# Shaping a minibinder for a bacterial DUF4258 protein

A tryptophan sits on a strand in the binding site of this bacterial DUF4258 domain-containing protein. It shares the site with several arginines and lysines and a partly aromatic tail.

Target sequence: MYCKRFQLYVHVTRHARERMTQRQISESVLSDLLESGELRYKDERRLWVAKHVSDRADNLLCVAVVLEDRLIVKTVMHHFCWEE

Starting binder, 94 residues: SELEELLTDLNWIAEEFFEMEIPREVRSKRPNVEKLVDRISGFIKDIAGDDAPVDREEVRGVVERLISLPSEREQIRYFVRRMKEIIRNIMEAQ

Backbone model:
């Protein structure tokens, strides 16, 4: 999987893949999230990407990402909320 | 091990969750304990699995301790430690 937004190949950790399987999140949904989701950076290399996904009961998908030589998806969450 | 890698990642993931999701309610004059219990229980399940057997009384204890701590730095340190302990215990029991 390649992410055009960051110009990096995506590596999904084993943990993150297990959570994706459990929650029936496809690679195409993950790709759409990474390409168009809202970004919140912790620093230059660590960030959250989140997007509302209509028709899901959980309604918001969020991933913890590390940017290195690849875009590393560390975990996937669906109870996360951008509150202000 | 995979568990140890996850727990190491929790050092920043749980801290970020706290900073984004918890501090407004914890610092309010009348914190909504049940709302915080729900949010933290959701976080634990997001990490450990949707079927994770989260003990709500244990999470309520975490919330009440967070409210009692005098600074955000102490709250974050405590929260991260407790999330790692709880998640480790759940995942080791599976």
């Amino acid at each position: 999987m390649y992410c055009k937004r960051f110009q990096l190949y995506v590596h999904v950790t084993r943990h993150a893949r297990e959570r994706m399987t459990q929650r029936q999140i496809s690679e195409s949904v993950l790709s759409d999230l990474l390409e168009s989701g809202e970004l919140r950076y912790k620093d230059e290399r660590r960030l959250w990407v989140a997007k509302h996904v209509s028709d899901r009961a959980d309604n918001l998908l969020c991933v913890a990402v590390v940017l290195e030589d690849r875009l590393i998806v560390k975990t996937v969450m669906h109870h996360f909320c951008w509150e202000e | 091990s995979e568990l140890e890698e996850l727990l190491t990642d929790l050092n920043w993931i749980a801290e970020e969750f706290f900073e984004m999701e918890i501090p407004r309610e914890v610092r309010s004059k009348r914190p909504n304990v049940e709302k915080l219990v729900d949010r933290i229980s959701g976080f634990i399940k997001d990490i450990a699995g949707d079927d994770a057997p989260v003990d709500r009384e244990e999470v309520r204890g975490v919330v009440e301790r967070l409210i009692s701590l005098p600074s955000e730095r102490e709250q974050i340190r405590y929260f991260v430690r407790r999330m790692k302990e709880i998640i480790r215990n759940i995942m080791e029991a599976q």

All structures and binding effects here are computed, and none has been tested by experiment. Each design is compared with the template, the best binder so far.

## 1. E2D

Is the E2D design a weaker or stronger partner for the target? Stronger, by prediction. On the binder's first helix, Glu2 lies against target Arg14 and forms a salt bridge with it. The shorter Asp2 keeps only the bridge. Elsewhere, binder Glu5 pairs with target Lys74, which may help, while binder Trp12 leaves target Trp48. E2D enters the template.

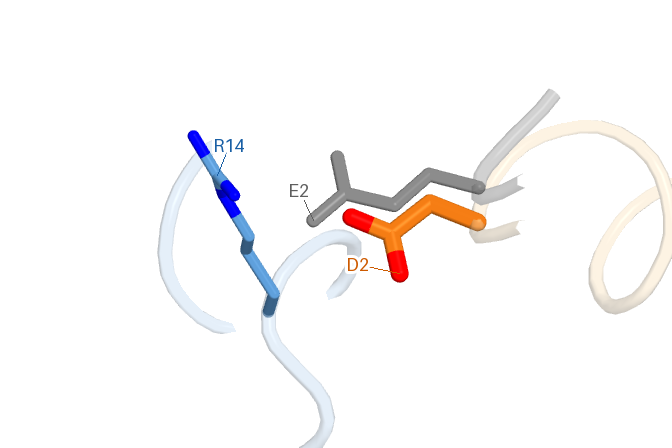
E2D is shown beside target Arg14, with the old side chain gray, the new one orange and the target blue. Dashes in these pictures mark polar contacts in a single prediction; only those that persist from model to model count as bonds in the text.

## 2. L6Q and R39I

For binding, is L6Q with R39I an improvement or a regression? A large predicted regression. Binder Leu6 rests against target His15, whereas binder Arg39, on the second helix, has no lasting target contact. The changed binder cannot be placed reliably on the target. Losing the leucine's nonpolar contact is a plausible cause, but either change could be responsible. Both are dropped.

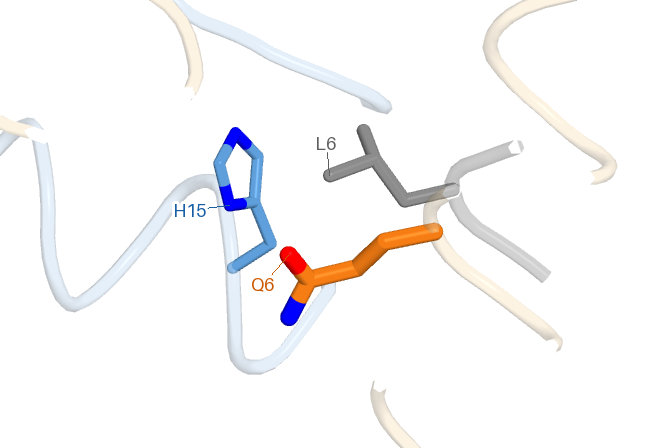
L6Q is shown with target His15.

## 3. E16D

Would E16D strengthen the binder's grip? No, it is predicted to weaken it. Midway along the first helix, binder Glu16 touches target Lys42 and Trp48 and forms a salt bridge with the lysine. Asp16 keeps all this and adds a hydrogen bond to Trp48, so the contacts do not explain the loss. The template stands.

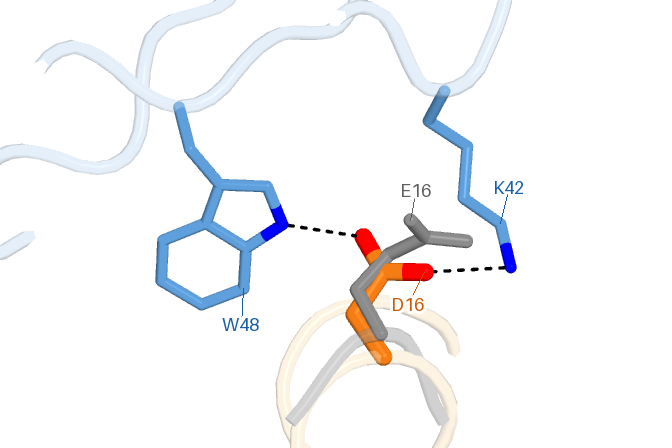
E16D is shown with target Lys42 and Trp48.

## 4. P23R

Briefly, what does P23R do to predicted binding? It improves it. Neither side chain at binder position 23 holds a target contact. Arginine suits a helix better than proline, so the benefit may come through the shape of the first helix. Binder Trp12 regains target Trp48 and binder Glu21 meets target Phe80, although binder Met20 loses target Trp82. P23R is carried forward.

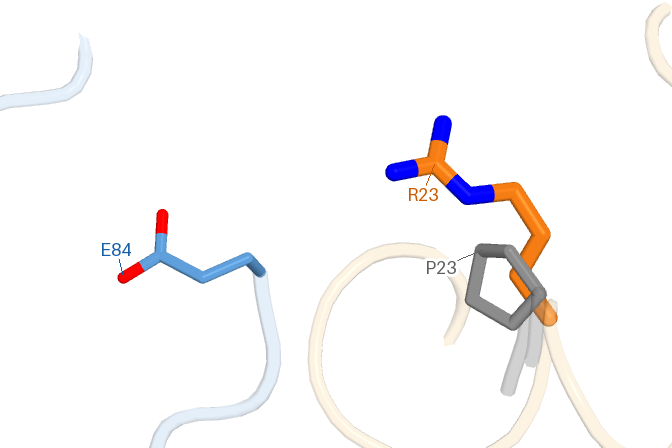
P23R is shown with target Glu84.

## 5. D50K

Does D50K leave binding unchanged? No, predicted binding goes down. Binder Asp50, in the loop after the second helix, contacts target Gln22 and forms a salt bridge with target Arg23. Lys50 keeps Gln22 but loses the bridge. Binder Lys45 and Asp46 also lose their backbone hydrogen bonds to that arginine, which probably disfavors a positive neighbor. Asp50 stays.

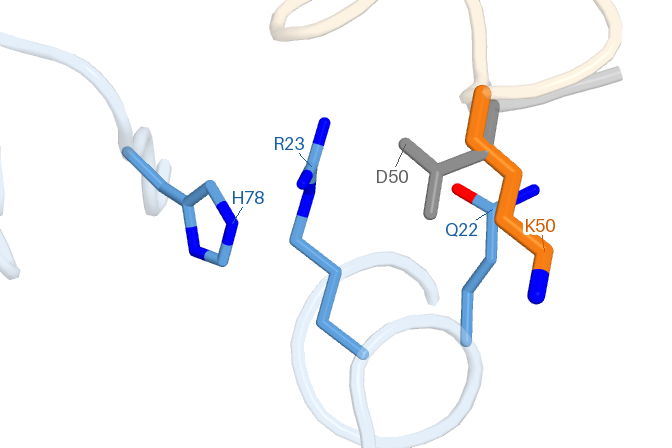
D50K is shown with target Gln22, Arg23 and His78.

## 6. F17Q and E21D

Do F17Q and E21D make a weaker or stronger partner? Weaker, the prediction suggests. Binder Gln17 still touches target Phe80, as Phe17 does. Binder Glu21 lies against target Phe80 and Cys81 and hydrogen-bonds to the tail's backbone, whereas Asp21 loses these contacts and sits near the similarly charged target Glu83. Repulsion may contribute, though neither change is tested alone. Neither is kept.

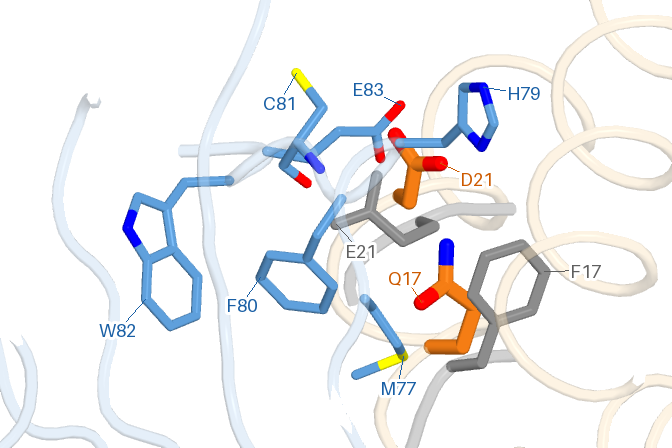
F17Q and E21D are shown with target residues including Phe80, Cys81 and Glu83.

## 7. W12M and E21Y

Is W12M with E21Y an improvement or a regression from the template? A large regression in modeled binding. On the first helix, binder Trp12 spans target Lys42, Arg46, Trp48 and Ala64, while Met12 reaches only Arg46 and Val66. A flexible chain probably replaces that broad ring poorly. Binder Tyr21 stays against target Phe80 and Cys81 but loses the hydrogen bond to the backbone of Trp82. Both changes are discarded.

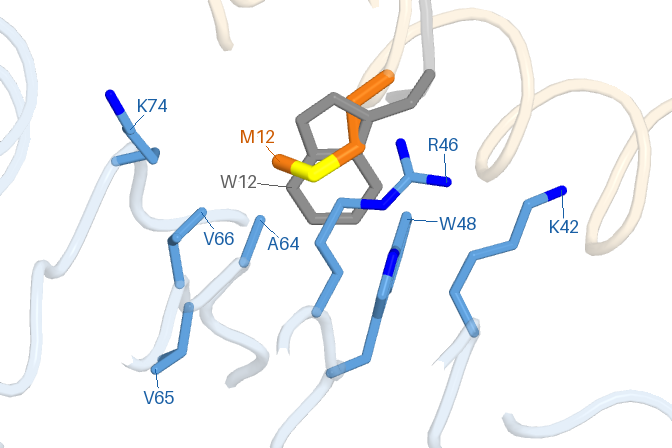
W12M is shown with target residues including Lys42, Arg46, Trp48, Ala64 and Val66.

## 8. E21Y and A48E

Would E21Y with A48E tighten the grip? No, the computed grip weakens. Binder Tyr21 lies along target Phe80, Cys81 and Trp82 without the glutamate's hydrogen bonds to their backbone. Binder position 48, on the second helix, only grazes target Arg19 either way. Both Tyr21 designs fare worse, and the steeper fall with W12M hints that Trp12 matters, without isolating it. The template stands.

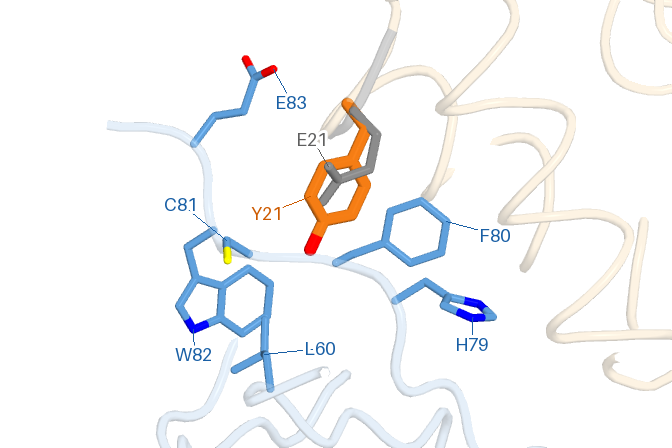
E21Y is shown with target residues including Phe80, Cys81 and Trp82.

## 9. G49S

In short, how does G49S affect binding? It has little predicted effect. Glycine and serine at this binder loop position both merely brush target Arg19 and Gln22. The backbone of binder Ala48 gains a hydrogen bond to Arg19, with no evident benefit. Gly49 stays.

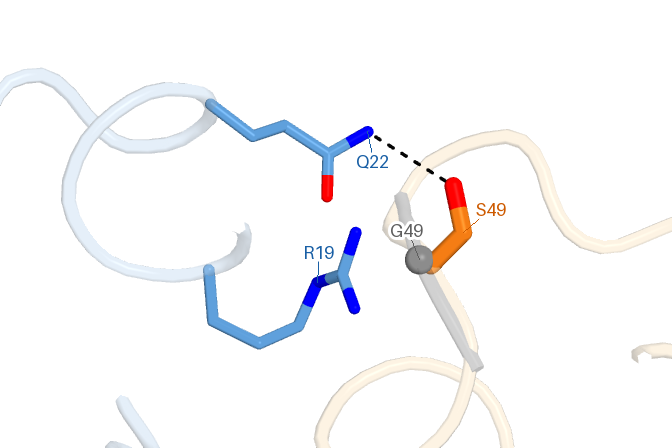
G49S is shown with target Arg19 and Gln22.

## 10. R23H and G49D

Do R23H and G49D leave binding unchanged? Yes, predicted binding is about the same. Binder His23, like the arginine it replaces, makes no lasting contact. Binder Asp49 gains a salt bridge with target Arg19 and a hydrogen bond to target Gln22. Such polar contacts may only repay the cost of shedding water, or the changes may offset each other. Neither is adopted.

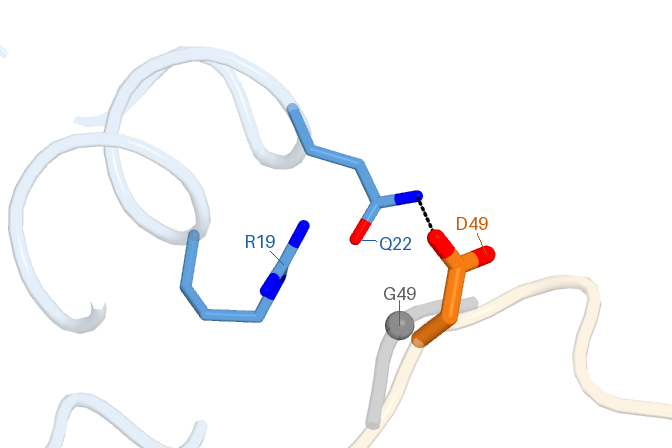
G49D is shown with target Arg19 and Gln22.

## 11. E21V and D46N

Is the design with E21V and D46N a weaker or stronger partner? Stronger, as modeled. Binder Val21 keeps target Phe80 but gives up the hydrogen bonds to the tail, so these appear dispensable here. On the second helix, binder Asn46 stays against target Met77, loses the aspartate's salt bridge with target Arg23, and hydrogen-bonds to the backbone of target His78 instead of to His79. The credit cannot be divided, and both changes enter the template.

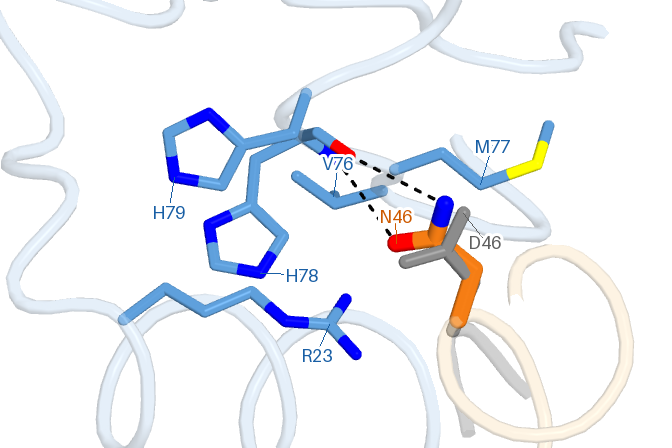
D46N is shown with target Arg23, Met77, His78 and His79.

## 12. F17W

For binding, is F17W an improvement or a regression? A predicted improvement. Binder Phe17 touches target Phe80, while the larger Trp17 settles against target Met77. Its wider ring may cover this nonpolar surface better. Binder Asn46 also gains a hydrogen bond to target Arg23, though binder Glu15 loses its salt bridge with target Lys42. F17W is kept.

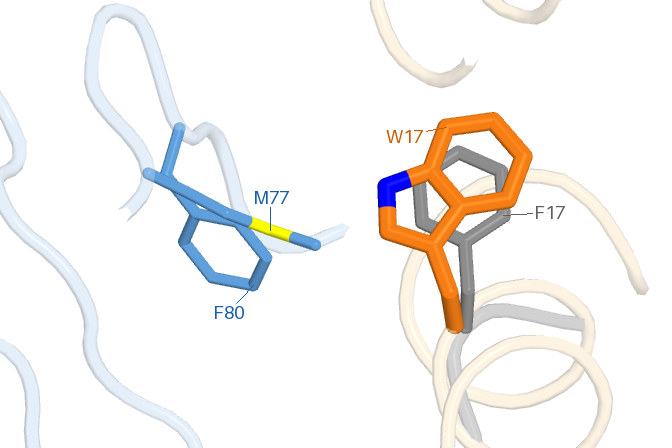
F17W is shown with target Met77 and Phe80.

## 13. E15Q and D50I

Would E15Q with D50I strengthen the binder's hold? No, the predicted hold is far weaker. Binder Glu15 only skims target Lys42, so Gln15 has little contact to lose. Binder Ile50 retains target Gln22 but forfeits the salt bridge with target Arg23 and the hydrogen bond to target His78. Together with D50K, this points to a need for aspartate, although E15Q may contribute. Both are dropped.

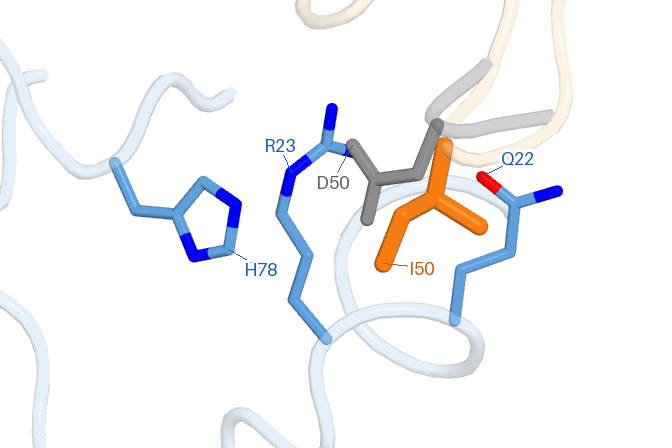
D50I is shown with target Gln22, Arg23 and His78.

## 14. E16S and M20E

Briefly, what do E16S and M20E do to computed binding? They improve it. Binder Ser16 trades a salt bridge with target Lys42 for a hydrogen bond to target Trp48, and binder Glu15 pairs with the lysine. Binder Glu20 gives up the methionine's contacts with target Trp48 and Phe80 but adds a salt bridge with target Arg40, while binder Trp17 now meets Trp48. Charges and rings may be better matched this way. Both changes are carried forward.

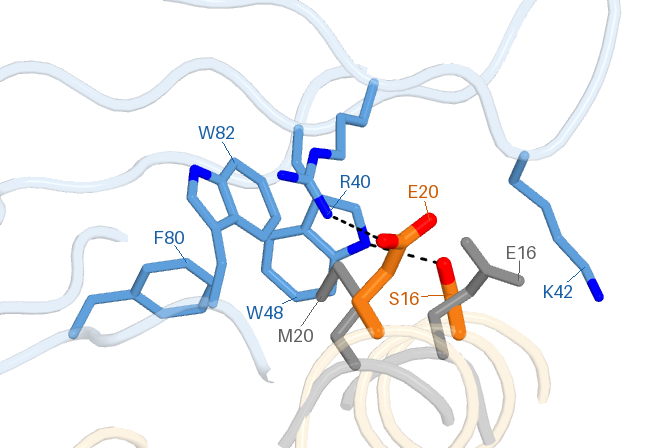
E16S and M20E are shown with target Arg40, Lys42, Trp48, Phe80 and Trp82.

## 15. R24H

Does R24H leave binding unchanged? Yes, roughly, by prediction. Late in the first helix, binder His24 keeps the arginine's contact with target Glu83, including a hydrogen bond from the binder's backbone. It loses a hydrogen bond to the backbone of target Glu84, which seems to matter little. Arg24 stays.

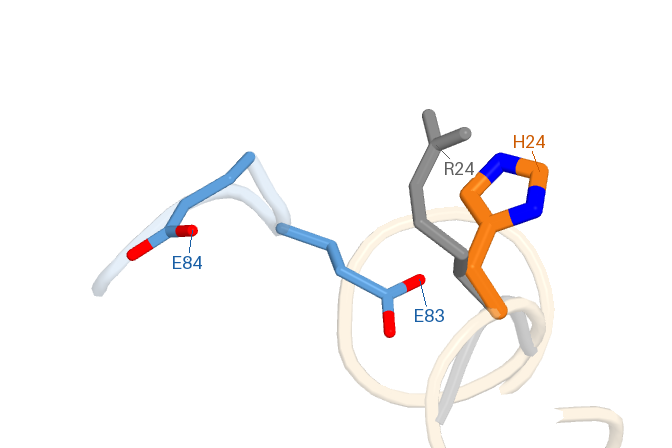
R24H is shown with target Glu83 and Glu84.

## 16. S16D

Is the S16D design a weaker or stronger partner? It is expected to be weaker. Binder Asp16 keeps the serine's contacts and adds a salt bridge with target Lys42. However, binder Trp12 loses target Val65, and binder Glu20 no longer lies snugly against target Arg40. Aspartate now trails both glutamate and serine here, perhaps because a charge held so close to the helix backbone fits poorly. Ser16 stays.

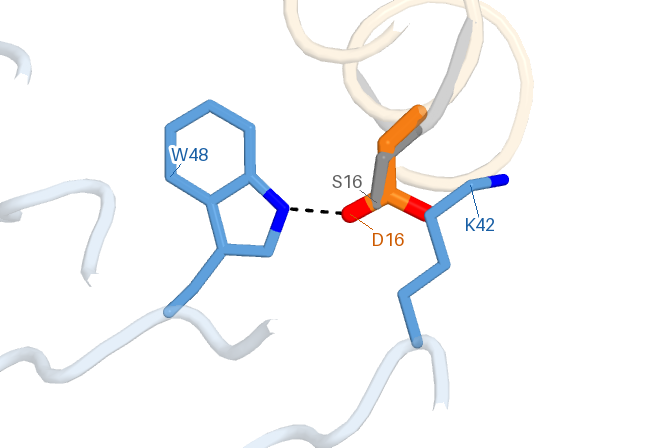
S16D is shown with target Lys42 and Trp48.

## What this target wants

Design 14 is the best overall, with far better predicted binding than the start. It carries E2D, E16S, F17W, M20E, E21V, P23R and D46N.

Its sequence: SDLEELLTDLNWIAESWFEEVIRREVRSKRPNVEKLVDRISGFIKNIAGDDAPVDREEVRGVVERLISLPSEREQIRYFVRRMKEIIRNIMEAQ

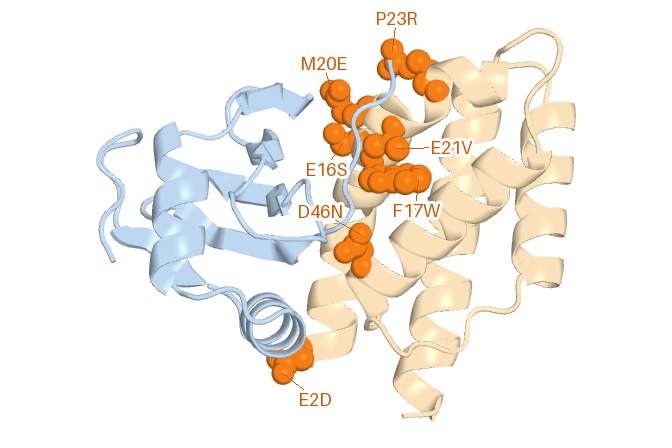
The whole complex is shown with the target pale blue, the binder pale orange and the side chains that differ from the start as orange spheres.

The predictions favor large aromatic rings at binder positions 12 and 17, facing the target's strands, and a small polar Ser16 beside target Trp48, tested together with Glu20. They also favor acids at particular positive sites: binder Asp2, Glu20 and Asp50 pair with target Arg14, Arg40 and Arg23, respectively. On the binder, nonpolar Leu6 appears worth keeping, Val21 with neutral Asn46 is favored as a pair, and arginine outperforms proline at position 23. Binder Asp9, Ile13, Phe43 and Ile47 also line the interface, though no design varies them.

The predictions disfavor aspartate at binder position 16 and the loss of the acid at 50. Less certainly, because these changes come in pairs, they disfavor Gln6, Met12, and aspartate or tyrosine at 21. An extra salt bridge alone does not ensure better predicted binding.